User: The target is a bacterial Rrf2 family transcriptional regulator.

Target sequence: MTTSTRFAVAVHILTGLAVHENVPLTSEIISRSASTNPSVIRRIMSTLNEAGFSHSQLGKGGGALLAKPADQITLLDVFRAVETASIFALHRTAPDVGCAIGKYIQPILQEKMDIATAALELELSKVTIADIAAQIEESGRVCPDLIASLNKTRV

Starting binder: SEEERRREEFERKLAEFLKKGEKEFEQFERDWEENGGKKSKREYAEDFDKFIEKQMQKYPEFVEEVENQ

Folding the sequences together gives this model.
Amino acid sequence: MTTSTRFAVAVHILTGLAVHENVPLTSEIISRSASTNPSVIRRIMSTLNEAGFSHSQLGKGGGALLAKPADQITLLDVFRAVETASIFALHRTAPDVGCAIGKYIQPILQEKMDIATAALELELSKVTIADIAAQIEESGRVCPDLIASLNKTRV
Amino acid sequence: SEEERRREEFERKLAEFLKKGEKEFEQFERDWEENGGKKSKREYAEDFDKFIEKQMQKYPEFVEEVENQ
């Protein structure tokens, strides 16, 4: 299986929080930048809160903030927090074990997929949310809609 | 001004679009809860990813339609 959309949205959320350091962002504001609805954002933010990457500030002017420094959150940390299955899905029902291929293919394939997974995880561990935020700021592409939303929808 | 009217109209249409998406998500969650306990966490995650992908595909199409009018 491939990288989940939940992971992409989670990284988007955390990057937005990192770029707008110390400004609480609501699910409504984030949804405009992430191209999905606020309820989806709130569901993913709940996962990020449970993982300790963000926290919610209640009350007037509330919203989400980073709970730890962006340079201490790797893409691997985020991936593990939102991913509930291995990257390479195998059948949950065993193949026909009365066949030689069916009896042995699962362990052999699993070993190869574990090696590939480890390589992917190594690469994800090299990139932090801070790295992504810095590259965005260097490109001069702070999201205009997110900033405009902050000015209009903070009430 | 004309720019302010365009912006307000876009925001009004965007609010309707997002509200529709929230209703669709609420229905998705209700369907899951009514069938819940029978599906694994992995199955929920896969269904949720598909839902998000569909919504993300709708958003740029919405923006293009509004801006091209």

All structures and binding effects here are computed, and none has been measured. What does F51D do to the binder?

Model: It is predicted to diminish binding. Neither this mutant nor the starting design docks reliably, so contacts cannot explain the loss of replacing a helix 2 aromatic ring with a charge. The starting design remains the template for further mutations.

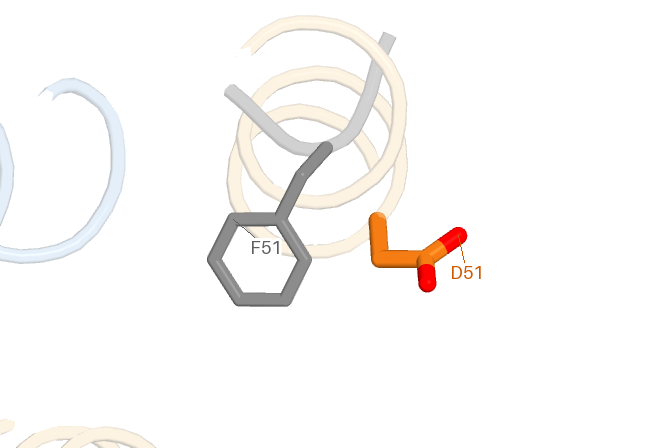
F51D, with no target residue in range, in the close-up colours: old side chain gray, new orange, target blue. Only one of the repeated predictions is pictured each time, with dashes for its possible hydrogen bonds; the text goes by what most predictions agree on, which may be fewer bonds.

User: And L18F?

Model: This mutant comes out ahead in the prediction and becomes the template. A defined binding mode emerges, with Phe18 in helix 1 resting against the target's Asn37 and Pro38. The broad ring probably covers this patch better than leucine, as aromatics often stack well on proline.

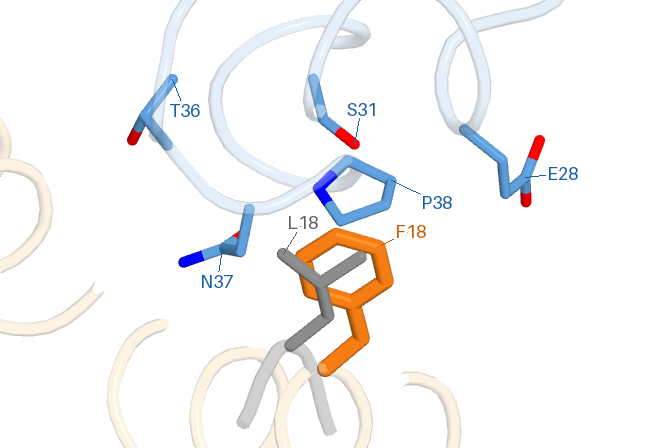
L18F with target Glu28, Ser31, Thr36, Asn37 and Pro38.

User: What about E29R, A45V, D49Y and M56F together?

Model: They bring a large predicted loss, and the docking becomes uncertain. In the template, Glu29 and Asp49 form salt bridges with the target's Arg43 and Arg6, respectively. Ala45 hydrogen-bonds to Arg6 through its backbone, and Met56 grazes the target around Thr36. Removing acids that face arginines is a plausible cause, though no mutation is isolated.

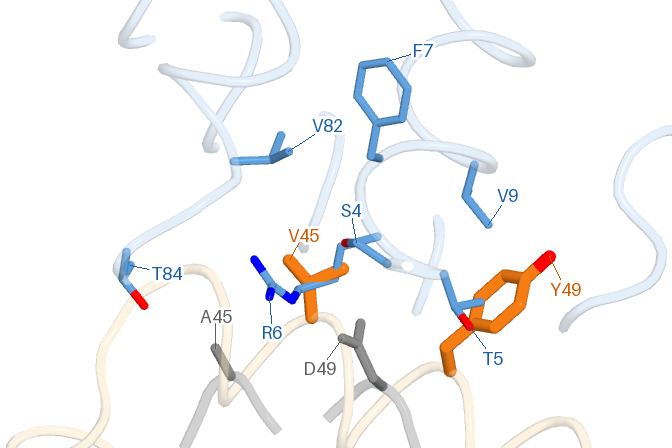
D49Y and A45V overlaid on the template's pose, near target Thr5, Arg6 and Thr84.

User: How do E11Y, F51S, Q55T and Y59S fare?

Model: Predicted affinity is far lower, with no dependable binding mode. The template pairs Glu11 with target Arg32, sets Phe51 against Val40, hydrogen-bonds Gln55 to Asn37 and leans Tyr59 on Ser35. The mutant gives up charge, aromatic bulk and reach all at once, and any of these could matter.

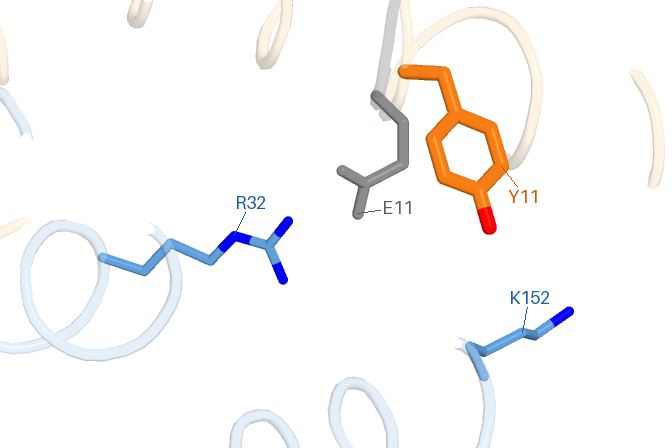
E11Y overlaid on the template's pose, near target Arg32 and Lys152.

User: What happens with E26A?

Model: The prediction is essentially unchanged. Neither glutamate nor alanine at this helix 1 position keeps in touch with the target, so the template stays.

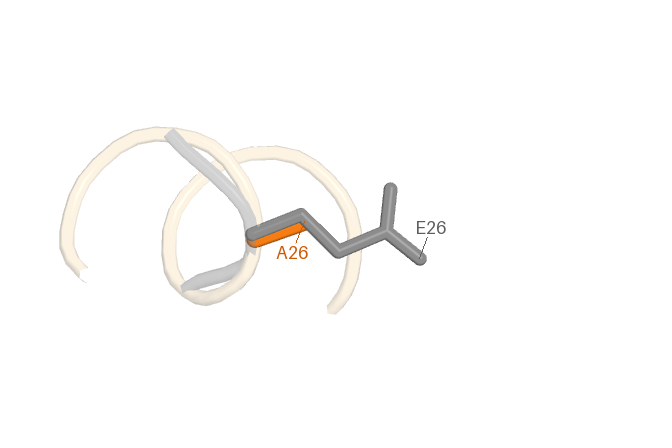
E26A, with no target residue near enough to show.

User: And A45P?

Model: It underperforms badly in silico and no longer docks convincingly. Proline lacks an amide hydrogen and constrains the backbone, so it may disrupt the backbone hydrogen bond that Ala45, in helix 2, makes with target Arg6.

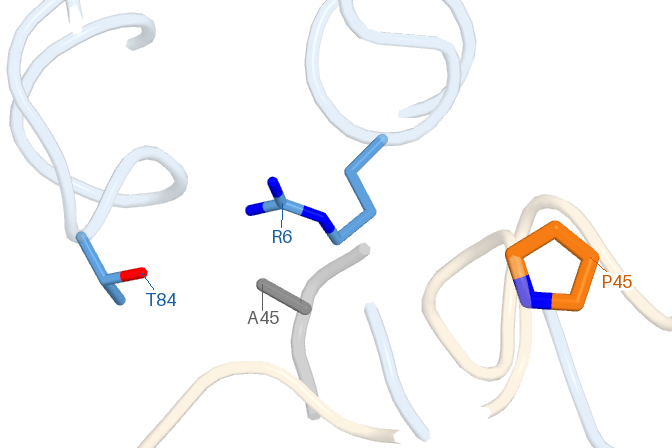
A45P overlaid on the template's pose, near target Arg6 and Thr84.

User: What do F25D, E29S, R42Y and Y44H do?

Model: The mutant falls far behind in the prediction, its placement unresolved. Three of the replaced residues meet target Arg43: Phe25 lies against it and Ser39, Glu29 pairs with its charge, and Tyr44 hydrogen-bonds to it. The binder's Arg42 rests on target Ala85. Dismantling the group around Arg43 may be the main cost.

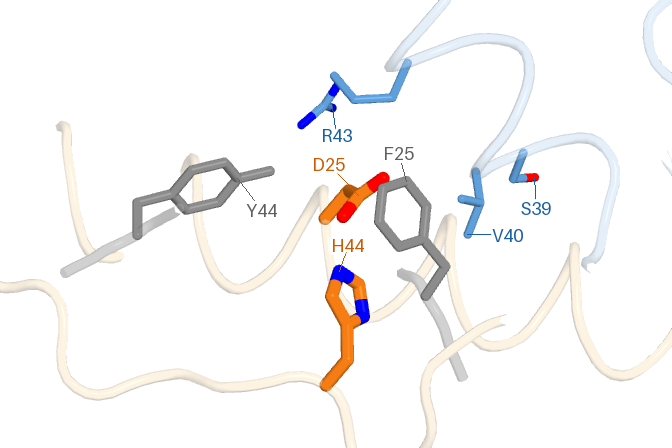
F25D and Y44H overlaid on the template's pose, near target Ser39, Val40 and Arg43.

User: How about A45D?

Model: It is predicted to boost binding, and it joins the template. Where alanine offered a backbone hydrogen bond to target Arg6, Asp45 nestles against that arginine, forms a salt bridge with it and hydrogen-bonds to Thr84. A short acid seems well suited to serving both partners.

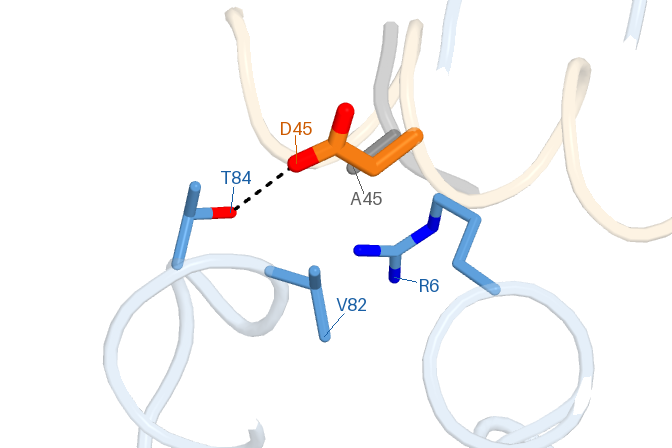
A45D with target Arg6, Val82 and Thr84.

User: And L14A, F51L, E53D and Q55A?

Model: The result is a steep predicted loss, with no clear docking. Every side chain shrinks. Leu14 lay against target Arg32 and Phe51 against Val40, while Glu53 and Gln55 hydrogen-bonded to Thr5 and Asn37. The smaller replacements may fall short of these partners, but their effects cannot be separated.

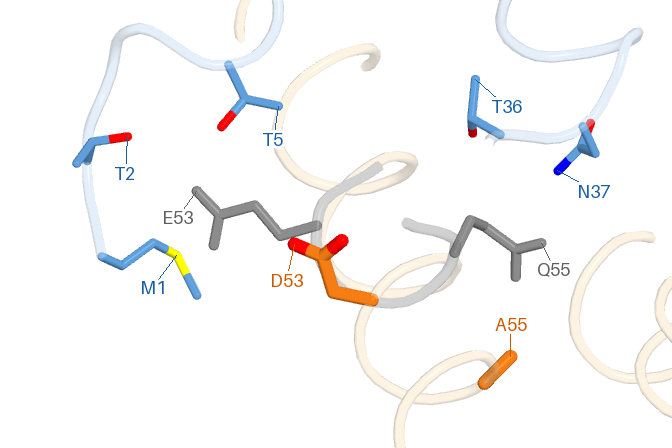
E53D and Q55A overlaid on the template's pose, near target Thr5, Thr36 and Asn37.

User: What does K50R do?

Model: Predicted binding holds level, and the mutation is not kept. It preserves the positive charge at a helix 2 position where neither residue has a lasting target contact.

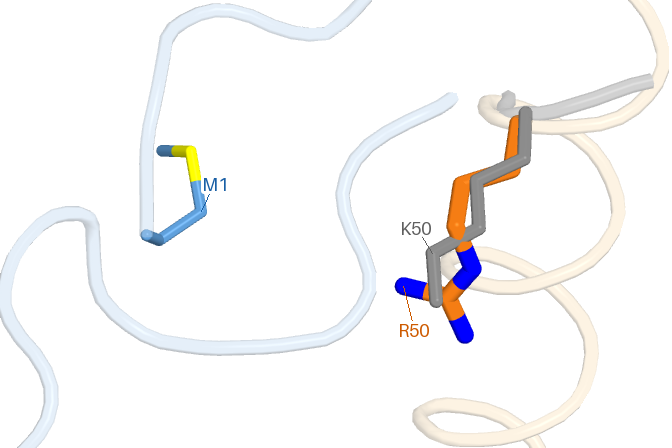
K50R with target Met1.

User: And R7Q?

Model: It makes little difference in silico, so the template keeps Arg7. That arginine, early in helix 1, has no stable target partner, and glutamine only brushes the target's Arg154.

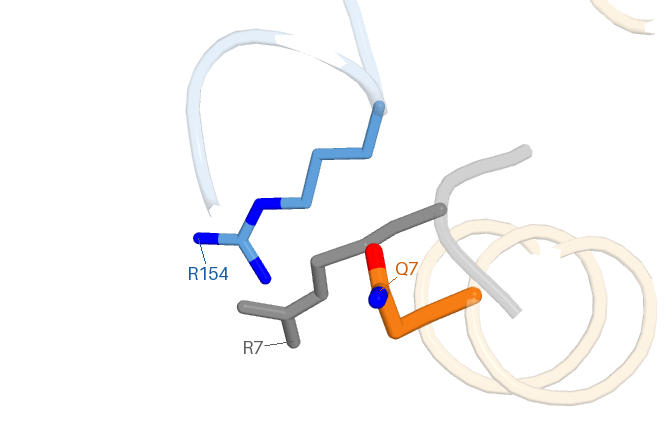
R7Q with target Arg154.

User: What about G21S?

Model: Predicted affinity is lower. Gly21 in helix 1 just skims target Asn37, whereas serine presses against it. The binder's Glu22 gains contacts with Asn37 and Ser39, but Gln55 loses its hydrogen bond to Asn37. Even a small side chain may crowd this spot, outweighing the added contact.

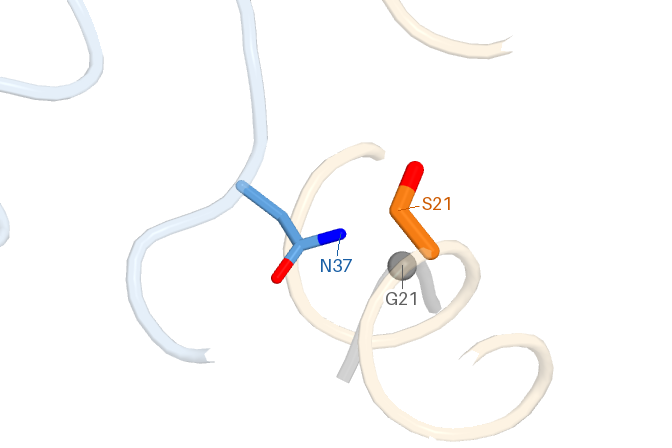
G21S with target Asn37.

User: How do E29V, R42E, D45E and E53R fare?

Model: They come out behind in the prediction. Val29 forfeits the salt bridge to target Arg43. Glu45 still binds Arg6 and Thr84, but both it and the binder's Asp49 now sit near the like charge of target Glu83. Binder residue 42 shifts from Ala85 to Thr84, which Lys41 no longer touches, while Arg53 retains the hydrogen bond to Thr5. The lost bridge and new repulsion are both plausible causes.

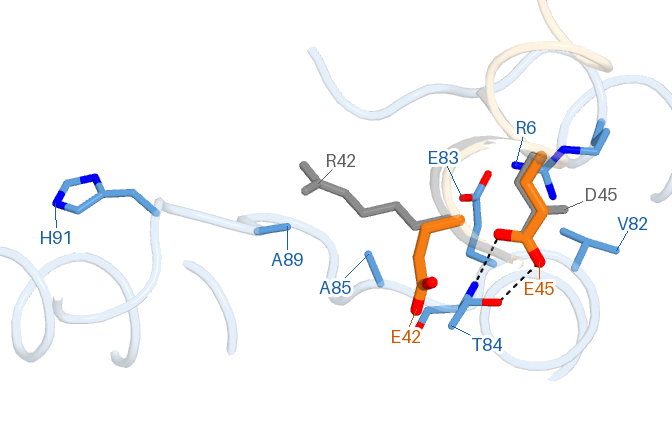
D45E and R42E with target residues including Arg6, Glu83, Thr84 and Ala85.

User: And F25L, R42K and D45Q?

Model: This mutant underperforms heavily in silico, and its position on the target becomes unclear. Neutral glutamine cannot reproduce Asp45's salt bridge to target Arg6, and leucine lacks the flat face Phe25 presents to Ser39 and Arg43. Lysine preserves the charge beside target Ala85. The first two look costlier, but that is an inference.

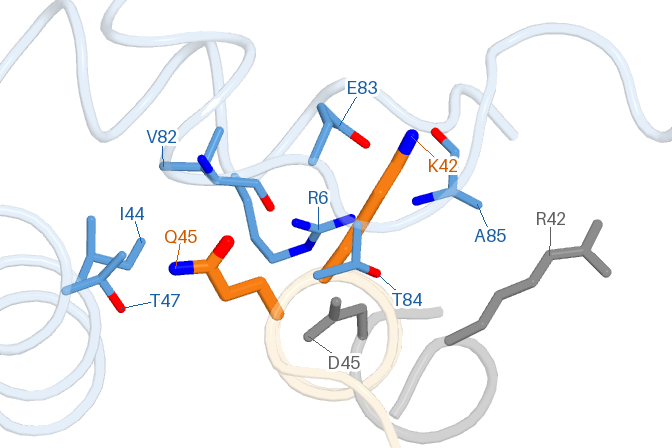
D45Q and R42K overlaid on the template's pose, near target Arg6, Thr84 and Ala85.

User: What about E9I, R42E and P60H?

Model: They give a predicted gain, and all three enter the template. Binder position 9 stays clear of the target. Glu42 lightly touches target Thr84 and Ala85, where arginine rested on Ala85, and His60 newly grazes Ser35. Such faint contacts do not explain the gain.

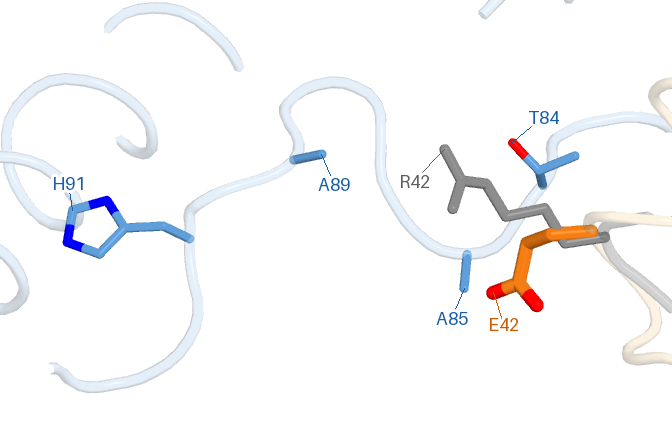
R42E with target Thr84, Ala85, Ala89 and His91.

User: And R7Q, A15P, E16A and N35Q?

Model: The mutant outperforms the template in silico and replaces it. In the outgoing template Arg7 lies near target Lys152, and glutamine removes that pairing of like charges. The other helix 1 positions make no persistent target contact before or after. Relieved repulsion might help, but R7Q alone changed little earlier, so the credit stays with the group.

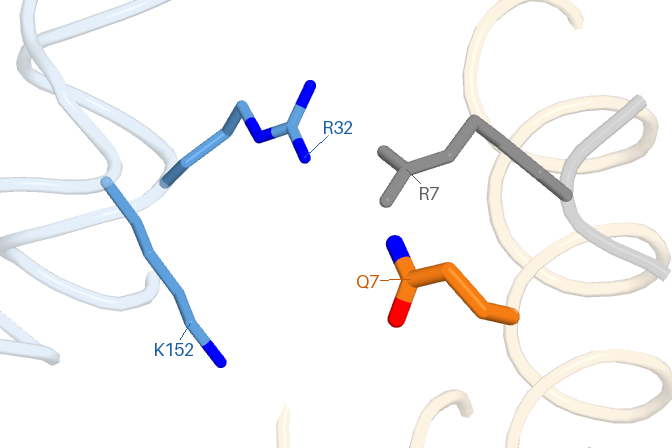
R7Q with target Arg32 and Lys152.

User: What does F17L do?

Model: The prediction barely moves, so Phe17 stays. Either side chain at this helix 1 position only skims target Asn37. The binder's Gln55 settles against Asn37 in the mutant, without evident benefit.

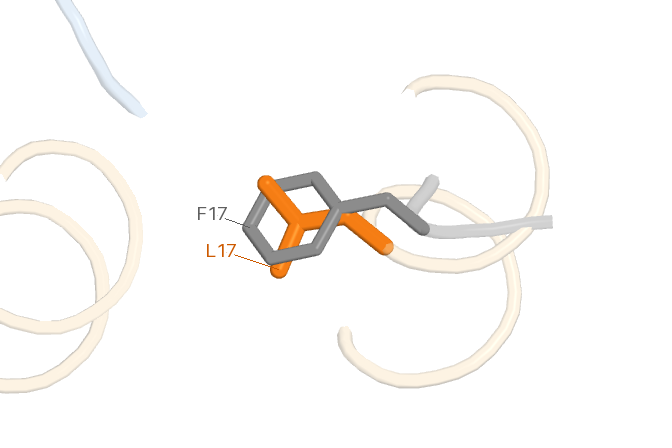
F17L, with no target residue near enough to show.

User: And D49L?

Model: It is predicted to diminish binding sharply, leaving no reliable docking. Asp49 in helix 2 fits against target Thr5 and Arg6, hydrogen-bonding to the arginine's backbone and pairing with its charge. Leucine is similar in shape but can form neither bond with its side chain, which suggests the carboxylate is what counts.

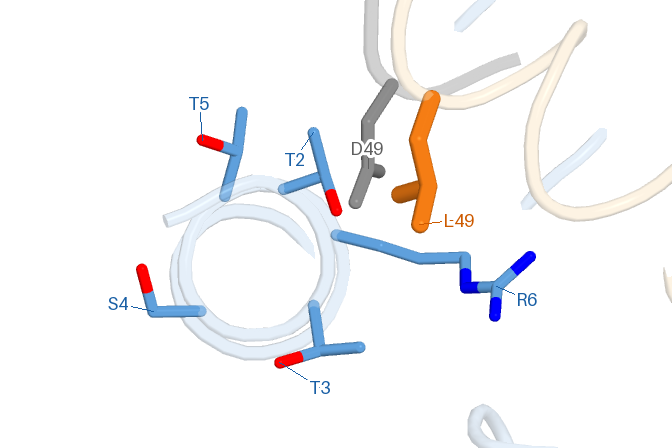
D49L overlaid on the template's pose, near target Thr2 through Arg6.

User: Which design is best overall?

Model: The template carrying R7Q, E9I, A15P, E16A, L18F, N35Q, R42E, A45D and P60H. It has a confidently modelled interface and is far ahead of the start in the prediction.

Final binder: SEEERRQEIFERKLPAFFKKGEKEFEQFERDWEEQGGKKSKEEYDEDFDKFIEKQMQKYHEFVEEVENQ

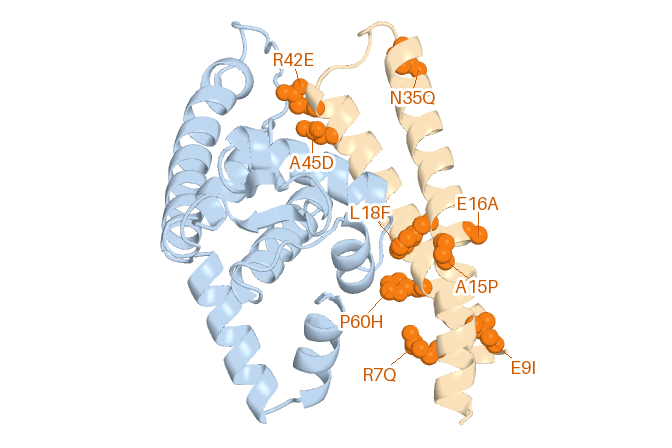
The final complex, with the target pale blue, the binder pale orange and side chains differing from the start as orange spheres.

User: What does this target want from a binder?

Model: The predictions favor acids facing its arginines. The clearest case is target Arg6, held by the binder's Asp45 and Asp49. In the final model, Glu11 and Glu22 also pair with target Arg32 and Arg42.

They also favor aromatic and other nonpolar side chains across the target's Glu28 to Ile44 stretch. Phe18 on target Pro38 has the most direct support. The binder's Leu14, Phe25, Phe48, Phe51, Ile52, Met56 and Tyr59 extend the contact surface, while Tyr44 and Glu53 hydrogen-bond to target Arg43 and Thr5. The evidence for these comes mostly from grouped mutations or the model alone.

The predictions argue against proline at binder position 45, a nonpolar residue at 49, an acid at 51 and even a serine in place of Gly21. More tentatively, they discourage bringing acids close to target Glu83 or shrinking several contact residues together.